Substitutions in a minibinder against a pectinesterase inhibitor domain

The target is a pectinesterase inhibitor domain-containing protein from Nepetoideae.

Target sequence: MIFIVAILAITIPNSTCHRRRSRRSDFSDTHDTEQNFRDLCSRTDRSDVCLNILKSELHRFDNSDNRDIIDSVIDLATDKSKVIGDQLDQWFRDSNDDNLKEKYHSCSNNYNDVERNLQEMHRNLDSDDYRRISDQIDDAEERLDECKREFGSNSFDPGHVGDRNNELKLYLDMVRAASDHL

Starting binder: SAFEKFRDFLRKVYENFDPKKLPVQKPYVIYLLEVGEDIIKFDPDLRANPDVQKLDKKIKEVLKNISKYTAEELKEKLKELVEMMDKILAQ

Co-folded model of the target and the binder:
Amino acid sequence: MIFIVAILAITIPNSTCHRRRSRRSDFSDTHDTEQNFRDLCSRTDRSDVCLNILKSELHRFDNSDNRDIIDSVIDLATDKSKVIGDQLDQWFRDSNDDNLKEKYHSCSNNYNDVERNLQEMHRNLDSDDYRRISDQIDDAEERLDECKREFGSNSFDPGHVGDRNNELKLYLDMVRAASDHL
Amino acid sequence: SAFEKFRDFLRKVYENFDPKKLPVQKPYVIYLLEVGEDIIKFDPDLRANPDVQKLDKKIKEVLKNISKYTAEELKEKLKELVEMMDKILAQ
Repeated sequence: MIFIVAILAITIPNSTCHRRRSRRSDFSDTHDTEQNFRDLCSRTDRSDVCLNILKSELHRFDNSDNRDIIDSVIDLATDKSKVIGDQLDQWFRDSNDDNLKEKYHSCSNNYNDVERNLQEMHRNLDSDDYRRISDQIDDAEERLDECKREFGSNSFDPGHVGDRNNELKLYLDMVRAASDHL
Repeated sequence: SAFEKFRDFLRKVYENFDPKKLPVQKPYVIYLLEVGEDIIKFDPDLRANPDVQKLDKKIKEVLKNISKYTAEELKEKLKELVEMMDKILAQ
């Protein structure tokens, strides 16, 4: 067992909460962005990794509005899905091992479906169709499970596709946590 | 430290490098480098270190081009990366 998953789980020690008090006035309420991140990430099973991801991508968040957070988290998940999917497609094209080649192709197709679901979520969010967003998360998780079956615990997995699947699962959990605020 | 473990895993690939295993070793190196990018991204002290900034640029260059590397090119890049990380850890 390689320690790569353990490396990704390492917590950044600057997690001390700096709470900001919201103001109630005739102007719009301001919500602490970091508190929104902590609330979102508390609903994932890897909250410290979730928080590290969101903090490292802070440039994507202009406002504390839940809608803006959801849009940005969907974008993060879409970008991650595209990176993994492109890598799988490259390995499909490059592999000379027929068994691995077939597995990479299957997983690449599943990641194309994940990416498509995530891209459509923006349209559903724009139309306030939150039930469909939940269904799309479920479908994306099913696609990941199909890829996970190709690279189970006993399979030869030189690219650590199983670990990549678990990483994207965290991103999908983040999308679900963000959408539950709606 | 996560950075020290990253160096250790990458060094192990270099020390065990086998041109006949390129189809297995290259995907593993890609994964290790992506983890290394996250380790650097998540640690402000690493991001502020000028030698780590040079390493980060090199990792990104390797990731961009690695699909086209021969076995010899990959082995040389692994050596360069490990040497850079050794220098950083000696600070």

All structures and outcomes here were computed, and none was measured in an experiment.

1. Val24Trp enlarged a residue on the binder's second helix that rested against target Phe156 and Pro158. Predicted binding was essentially unchanged, and the starting design remained the incumbent, the best so far. Tryptophan met the same two residues, so this nonpolar loop seemed to accept extra bulk without rewarding it.

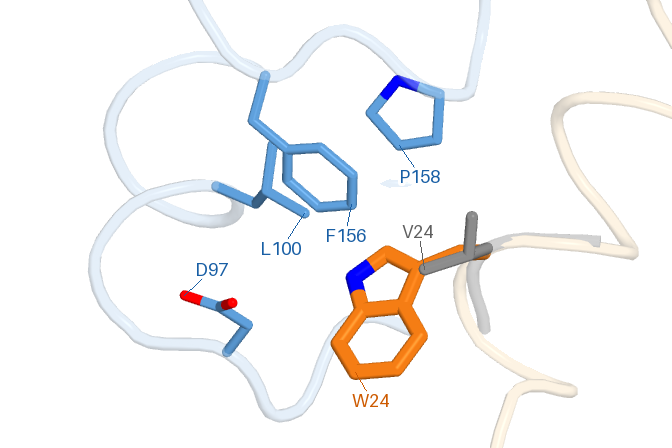
Val24Trp near target Phe156 and Pro158, with the old side chain gray, the new one orange and target residues blue. These views use one predicted model apiece and draw its polar contacts as dashes; the description keeps to bonds found in a majority of the models.

2. Pro27Phe + Lys41Ser altered the same helix, where Pro27 lay against target Trp91, and Lys41 touched target Ser56 and formed a salt bridge with Glu57. The pair was expected to hurt. The mutant could not be placed reliably on the target; crowding by phenylalanine or loss of the charge pair might explain why.

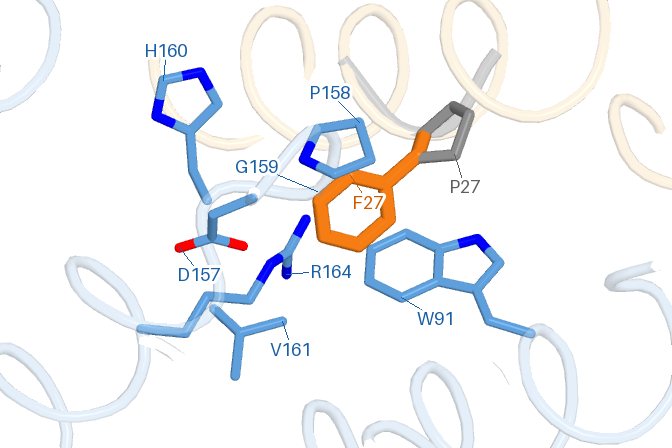
Pro27Phe laid onto the earlier design's pose, near target Trp91, Pro158 and His160.

3. Glu34Gln removed the charge from a helix 2 residue that formed a salt bridge with target Arg164. Predicted affinity decreased, and no dependable binding arrangement emerged. Glutamine is close to glutamate in size and shape, which suggests that the negative charge mattered.

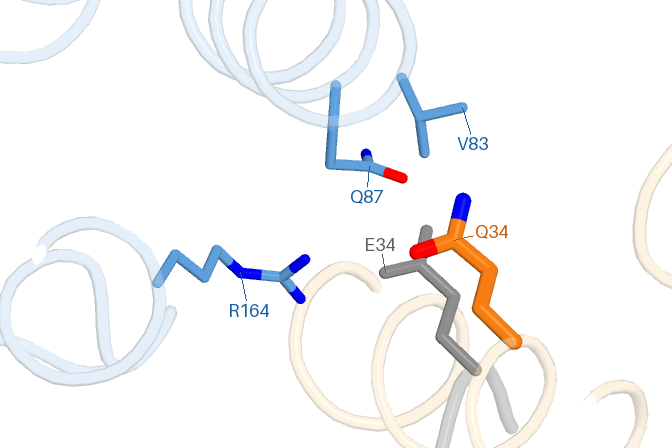
Glu34Gln with target Val83, Gln87 and Arg164.

4. Val35Glu put an acid where helix 2 met target Ile4 and Ile7. The result was a predicted loss, with the binder's position left uncertain. Burying a carboxylate against isoleucines was probably costly, since they cannot replace the hydrogen bonds it makes with water.

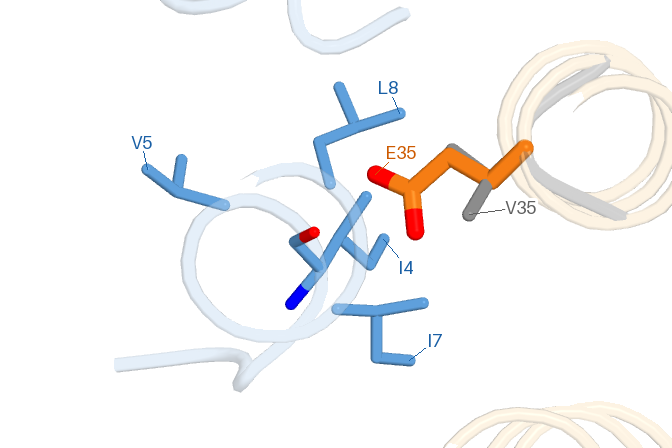
Val35Glu superimposed on the earlier pose, beside target Ile4 and Ile7.

5. Lys21Met + Ile30Thr changed a loop residue with no stable target contact and a helix 2 residue that touched target Gln87 and Trp91. This mutant was predicted to be harmful. It gave no trustworthy model of the complex, and neither substitution could be blamed individually.

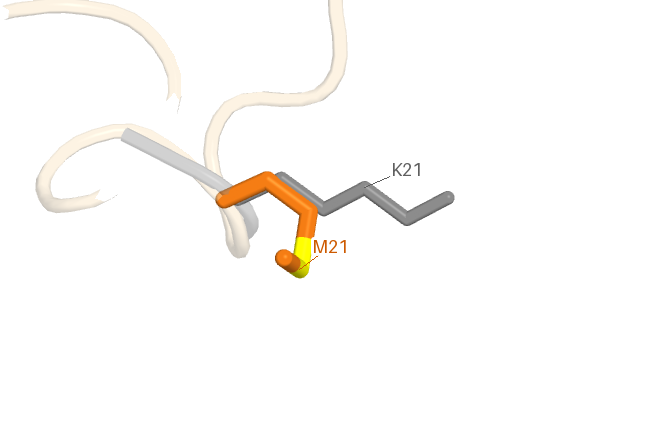
Lys21Met laid onto the earlier pose, with no target residue close enough to draw.

6. Phe9Glu replaced an aromatic ring on helix 1 that leaned on target Ile7. Predicted binding was greatly improved, and the mutant became the incumbent. Glutamate still touched Ile7, while binder Tyr31 gained a hydrogen bond to target Glu167 and binder Pro27 reached target Pro158. Binder Val24, Ile30 and Lys41 lost contact with target Pro158, Trp91 and Ser56, respectively. Removing the large hydrophobic ring may have let helix 2 settle more favorably.

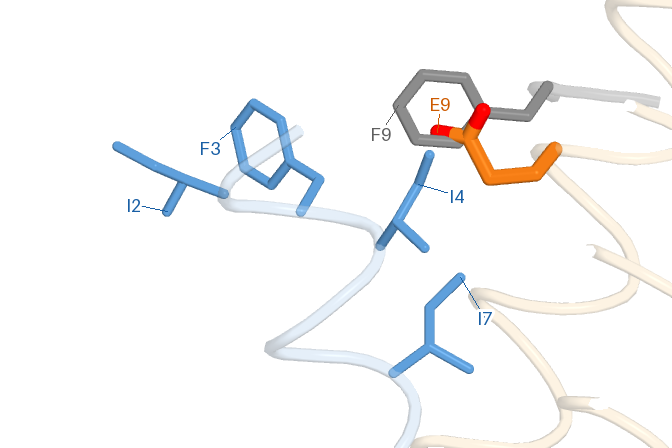
Phe9Glu with target Phe3, Ile4 and Ile7.

7. Asp43His changed a binder loop residue that had no regular partner on the target. It was predicted to be harmless but no better, and was not kept. Histidine reached target Ile10, a contact that apparently added little.

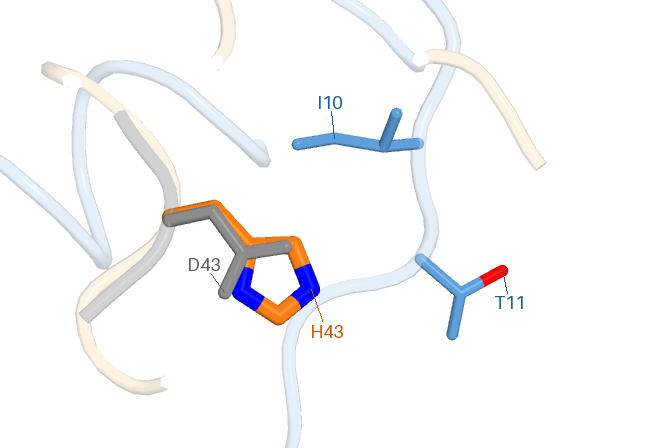
Asp43His near target Ile10 and Thr11.

8. Val24Asn + Phe42Met changed both ends of helix 2: Val24 had touched target Phe156, and Phe42 target Ile53, Ser56 and Leu76. Predicted affinity increased, and both were carried forward. The binder shifted, setting Asn24 against target Phe156 and Pro158, and Met42 against target Asn52. Binder Tyr28 gained a hydrogen bond from its backbone to that of target Pro158, binder Ile30 regained target Trp91, and binder Tyr31 switched its hydrogen bond from target Glu167 to Asp163. A closer fit along the target loop may explain the gain, though neither substitution was tested alone.

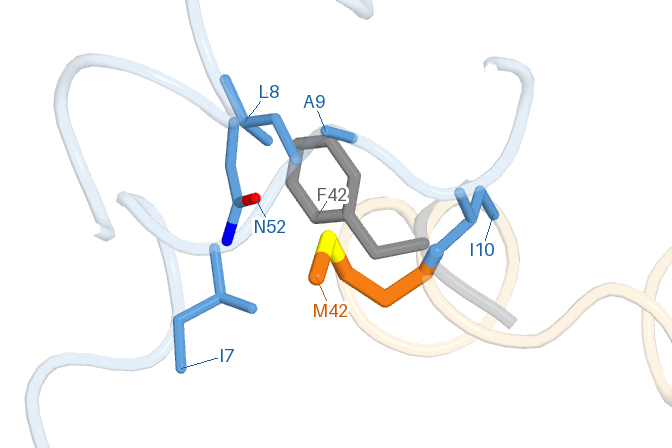
Phe42Met near target Ile10 and Asn52, with the old binder laid onto the new pose.

9. Asn24Asp + Tyr31Ile + Arg47Lys involved Asn24, beside target Phe156 and Pro158; Tyr31, against target His160 and hydrogen-bonded to Asp163; and Arg47, uninvolved on helix 3. A large predicted loss followed. The binder moved, with Asp24 turning to target Ser95 and Leu100, and Ile31 touching target Ile4, His160 and Arg164. Leaving the Phe156 patch and losing the tyrosine's ring and hydroxyl were both plausible causes.

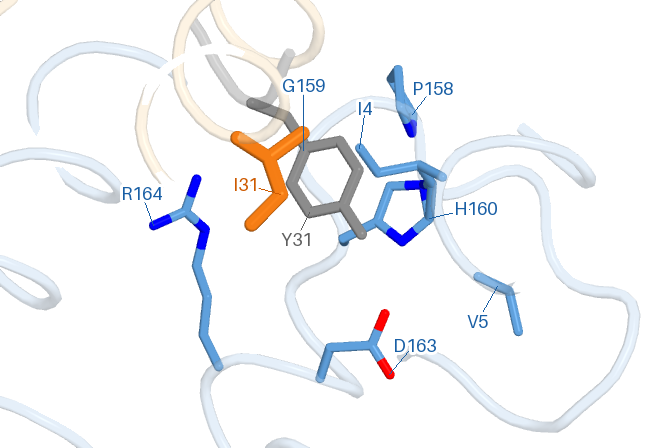
Tyr31Ile among target Ile4, His160, Asp163 and Arg164.

10. Ala2Thr + Ile30Thr + Arg47Ile changed the residue against target Trp91, Ile30, along with residues on helices 1 and 3 that lacked lasting contacts. The combination was expected to help and became the incumbent. Thr30 kept Trp91, the other two stayed off the target, and a shift brought binder Tyr31 onto target Ile7. These contacts did not single out a cause. Ile30Thr had also appeared in mutant 5, so its partners or the surrounding sequence probably mattered.

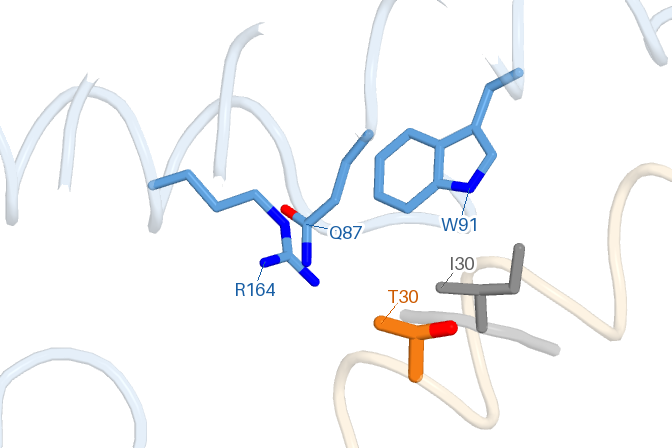
Ile30Thr with target Gln87, Trp91 and Arg164.

11. Lys5Ala + Phe6Leu + Asp38Leu replaced two helix 1 residues without stable contacts and a helix 2 acid that grazed target Met1, Phe3 and Ile4. Predicted affinity hardly moved, and the incumbent stood. In a shifted arrangement, Leu6 met target Ile4, Ala5 brushed it, and Leu38 skimmed target Leu8. Binder Tyr31 traded target Ile7 for Leu8, and binder Lys41 hydrogen-bonded to target Ser56. The new contacts seemed worth about as much as the old.

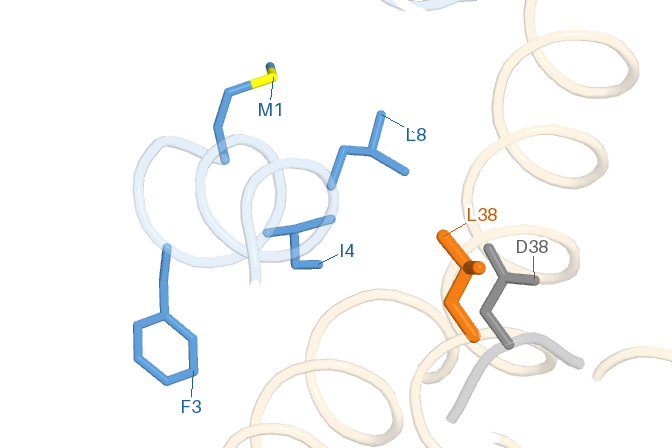
Asp38Leu near target Met1, Phe3, Ile4 and Leu8.

12. Glu9His changed a helix 1 residue that by now had no persistent target contact. Predicted binding was about the same, so Glu9 stayed. Histidine also remained clear of the target, although binder Tyr31 picked up target Asp163. A negative charge at position 9 thus seemed dispensable, consistent with the earlier gain arising from the removal of phenylalanine.

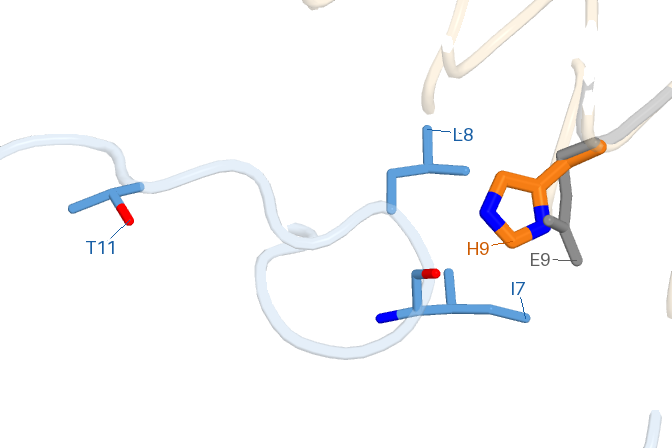
Glu9His with target Ile7, Leu8 and Thr11.

13. Asn24Arg + Glu34Tyr replaced the neighbor of target Phe156 and Pro158, and the acid that paired with target Arg164 and hydrogen-bonded to Gln87. Predicted affinity decreased sharply, and the mutant found no convincing placement. Losing the salt bridge was a likely cause, as with Glu34Gln, though the long, charged Arg24 may have contributed.

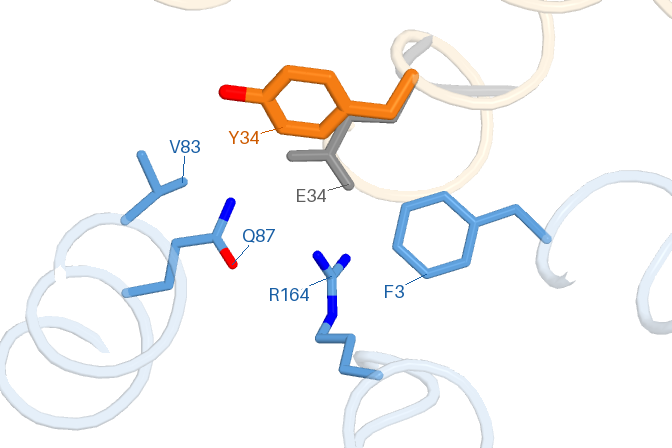
Glu34Tyr superimposed on the earlier pose, near target Gln87 and Arg164.

14. Asn24Ser + Tyr31Phe shortened the side chain at target Phe156 and Pro158, and removed the hydroxyl from the ring lying against target Ile7 and His160. The pair was predicted to be very harmful. The binder shifted; Ser24 retained both partners, while Phe31 kept only His160. The hydroxyl might help position the ring, but it had no steady hydrogen bond to the target in the incumbent, and serine could share the blame.

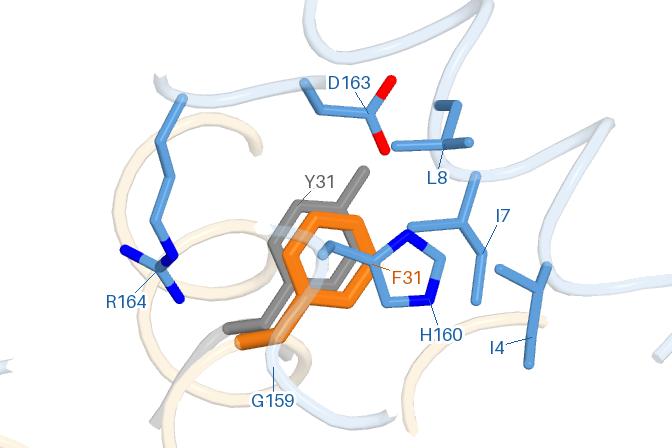
Tyr31Phe among target Ile7, His160 and Asp163.

15. Lys5Arg + Lys41Arg exchanged a helix 1 lysine away from the target and a helix 2 lysine that only brushed target Ser56. The predicted effect was neutral, and neither was retained. Both charge and contacts were preserved, which probably explains the result.

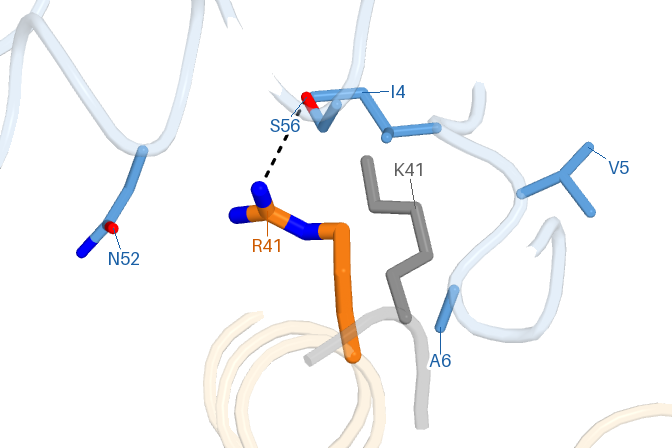
Lys41Arg near target Asn52 and Ser56.

16. Lys5Met made that same unengaged helix 1 position nonpolar. It was expected neither to help nor to hurt, leaving the incumbent in place. Methionine reached target Ala6 as the binder shifted, but binder Val35 lost target Ile4, perhaps an even trade.

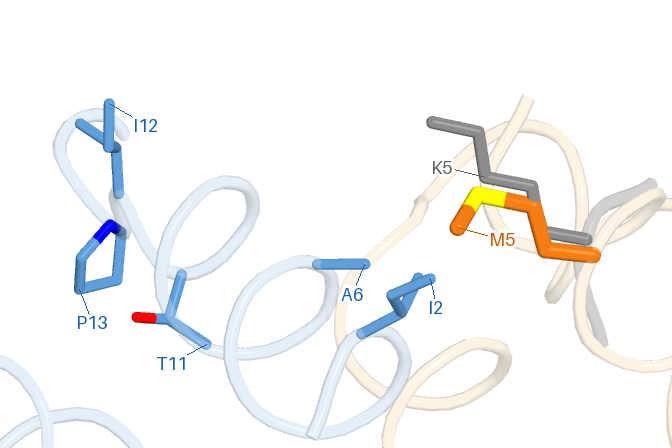
Lys5Met with target Ile2, Ala6 and Thr11.

17. Phe6Val + Tyr28Ser + Pro44Arg changed residues on helices 1 and 3 that lacked steady contacts, plus Tyr28 on helix 2, which lay against target His160 and bonded to the backbone of Pro158. Predicted binding was effectively unchanged, and the mutant was set aside. The binder shifted and lost the ring's contact, along with those of Thr30 to target Trp91 and Tyr31 to target Ile7. Ser28 kept the backbone hydrogen bond, which may have mattered more than the side chain.

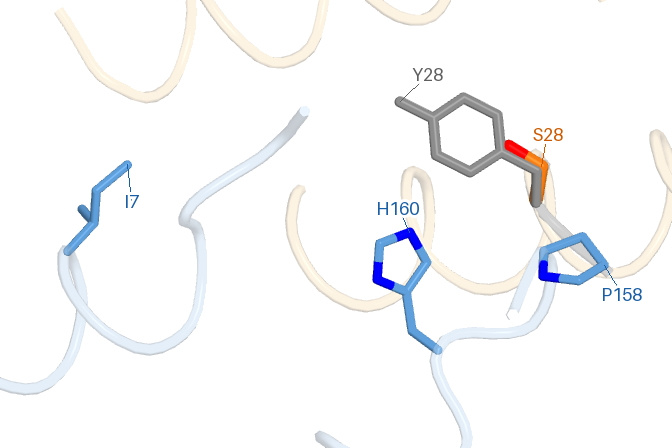
Tyr28Ser with target Ile7, Pro158 and His160.

The best design overall was mutant 10, carrying Ala2Thr + Phe9Glu + Val24Asn + Ile30Thr + Phe42Met + Arg47Ile. Its interface was modelled with confidence, and its predicted binding was far better than that of the starting design.

Final binder: STFEKFRDELRKVYENFDPKKLPNQKPYVTYLLEVGEDIIKMDPDLIANPDVQKLDKKIKEVLKNISKYTAEELKEKLKELVEMMDKILAQ

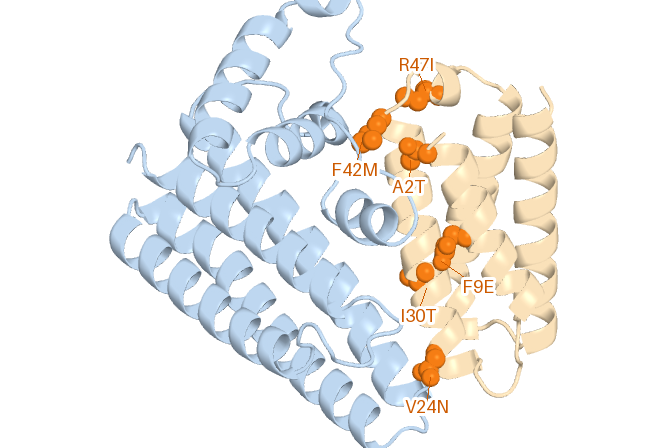
The final complex, with the target pale blue, the binder pale orange and side chains that differ from the start as orange spheres.

The predictions favor a binder whose second helix carries the interface, with a further contact from Ser67 on helix 4 to target Gln90. The clearest preferences are an acid at binder position 34, facing target Arg164 and Gln87, and a nonpolar side chain at 35, against target Ile4. Tyrosine at 31, against target Ile7 and His160, and proline at 27, against target Trp91, also appear favored, although they were only replaced alongside other residues. Threonine or isoleucine at 30 can meet the same Trp91. Uncharged residues of quite different sizes fit at 24, beside target Phe156 and Pro158, while position 28 seems to contribute mainly through its backbone.

The predictions argue against neutralizing binder position 34, placing an acid at 35 or keeping phenylalanine at 9, and less certainly against replacing Tyr31 or putting a charge at 24. Extra peripheral contacts from positions 5, 6 and 43 brought no predicted gain.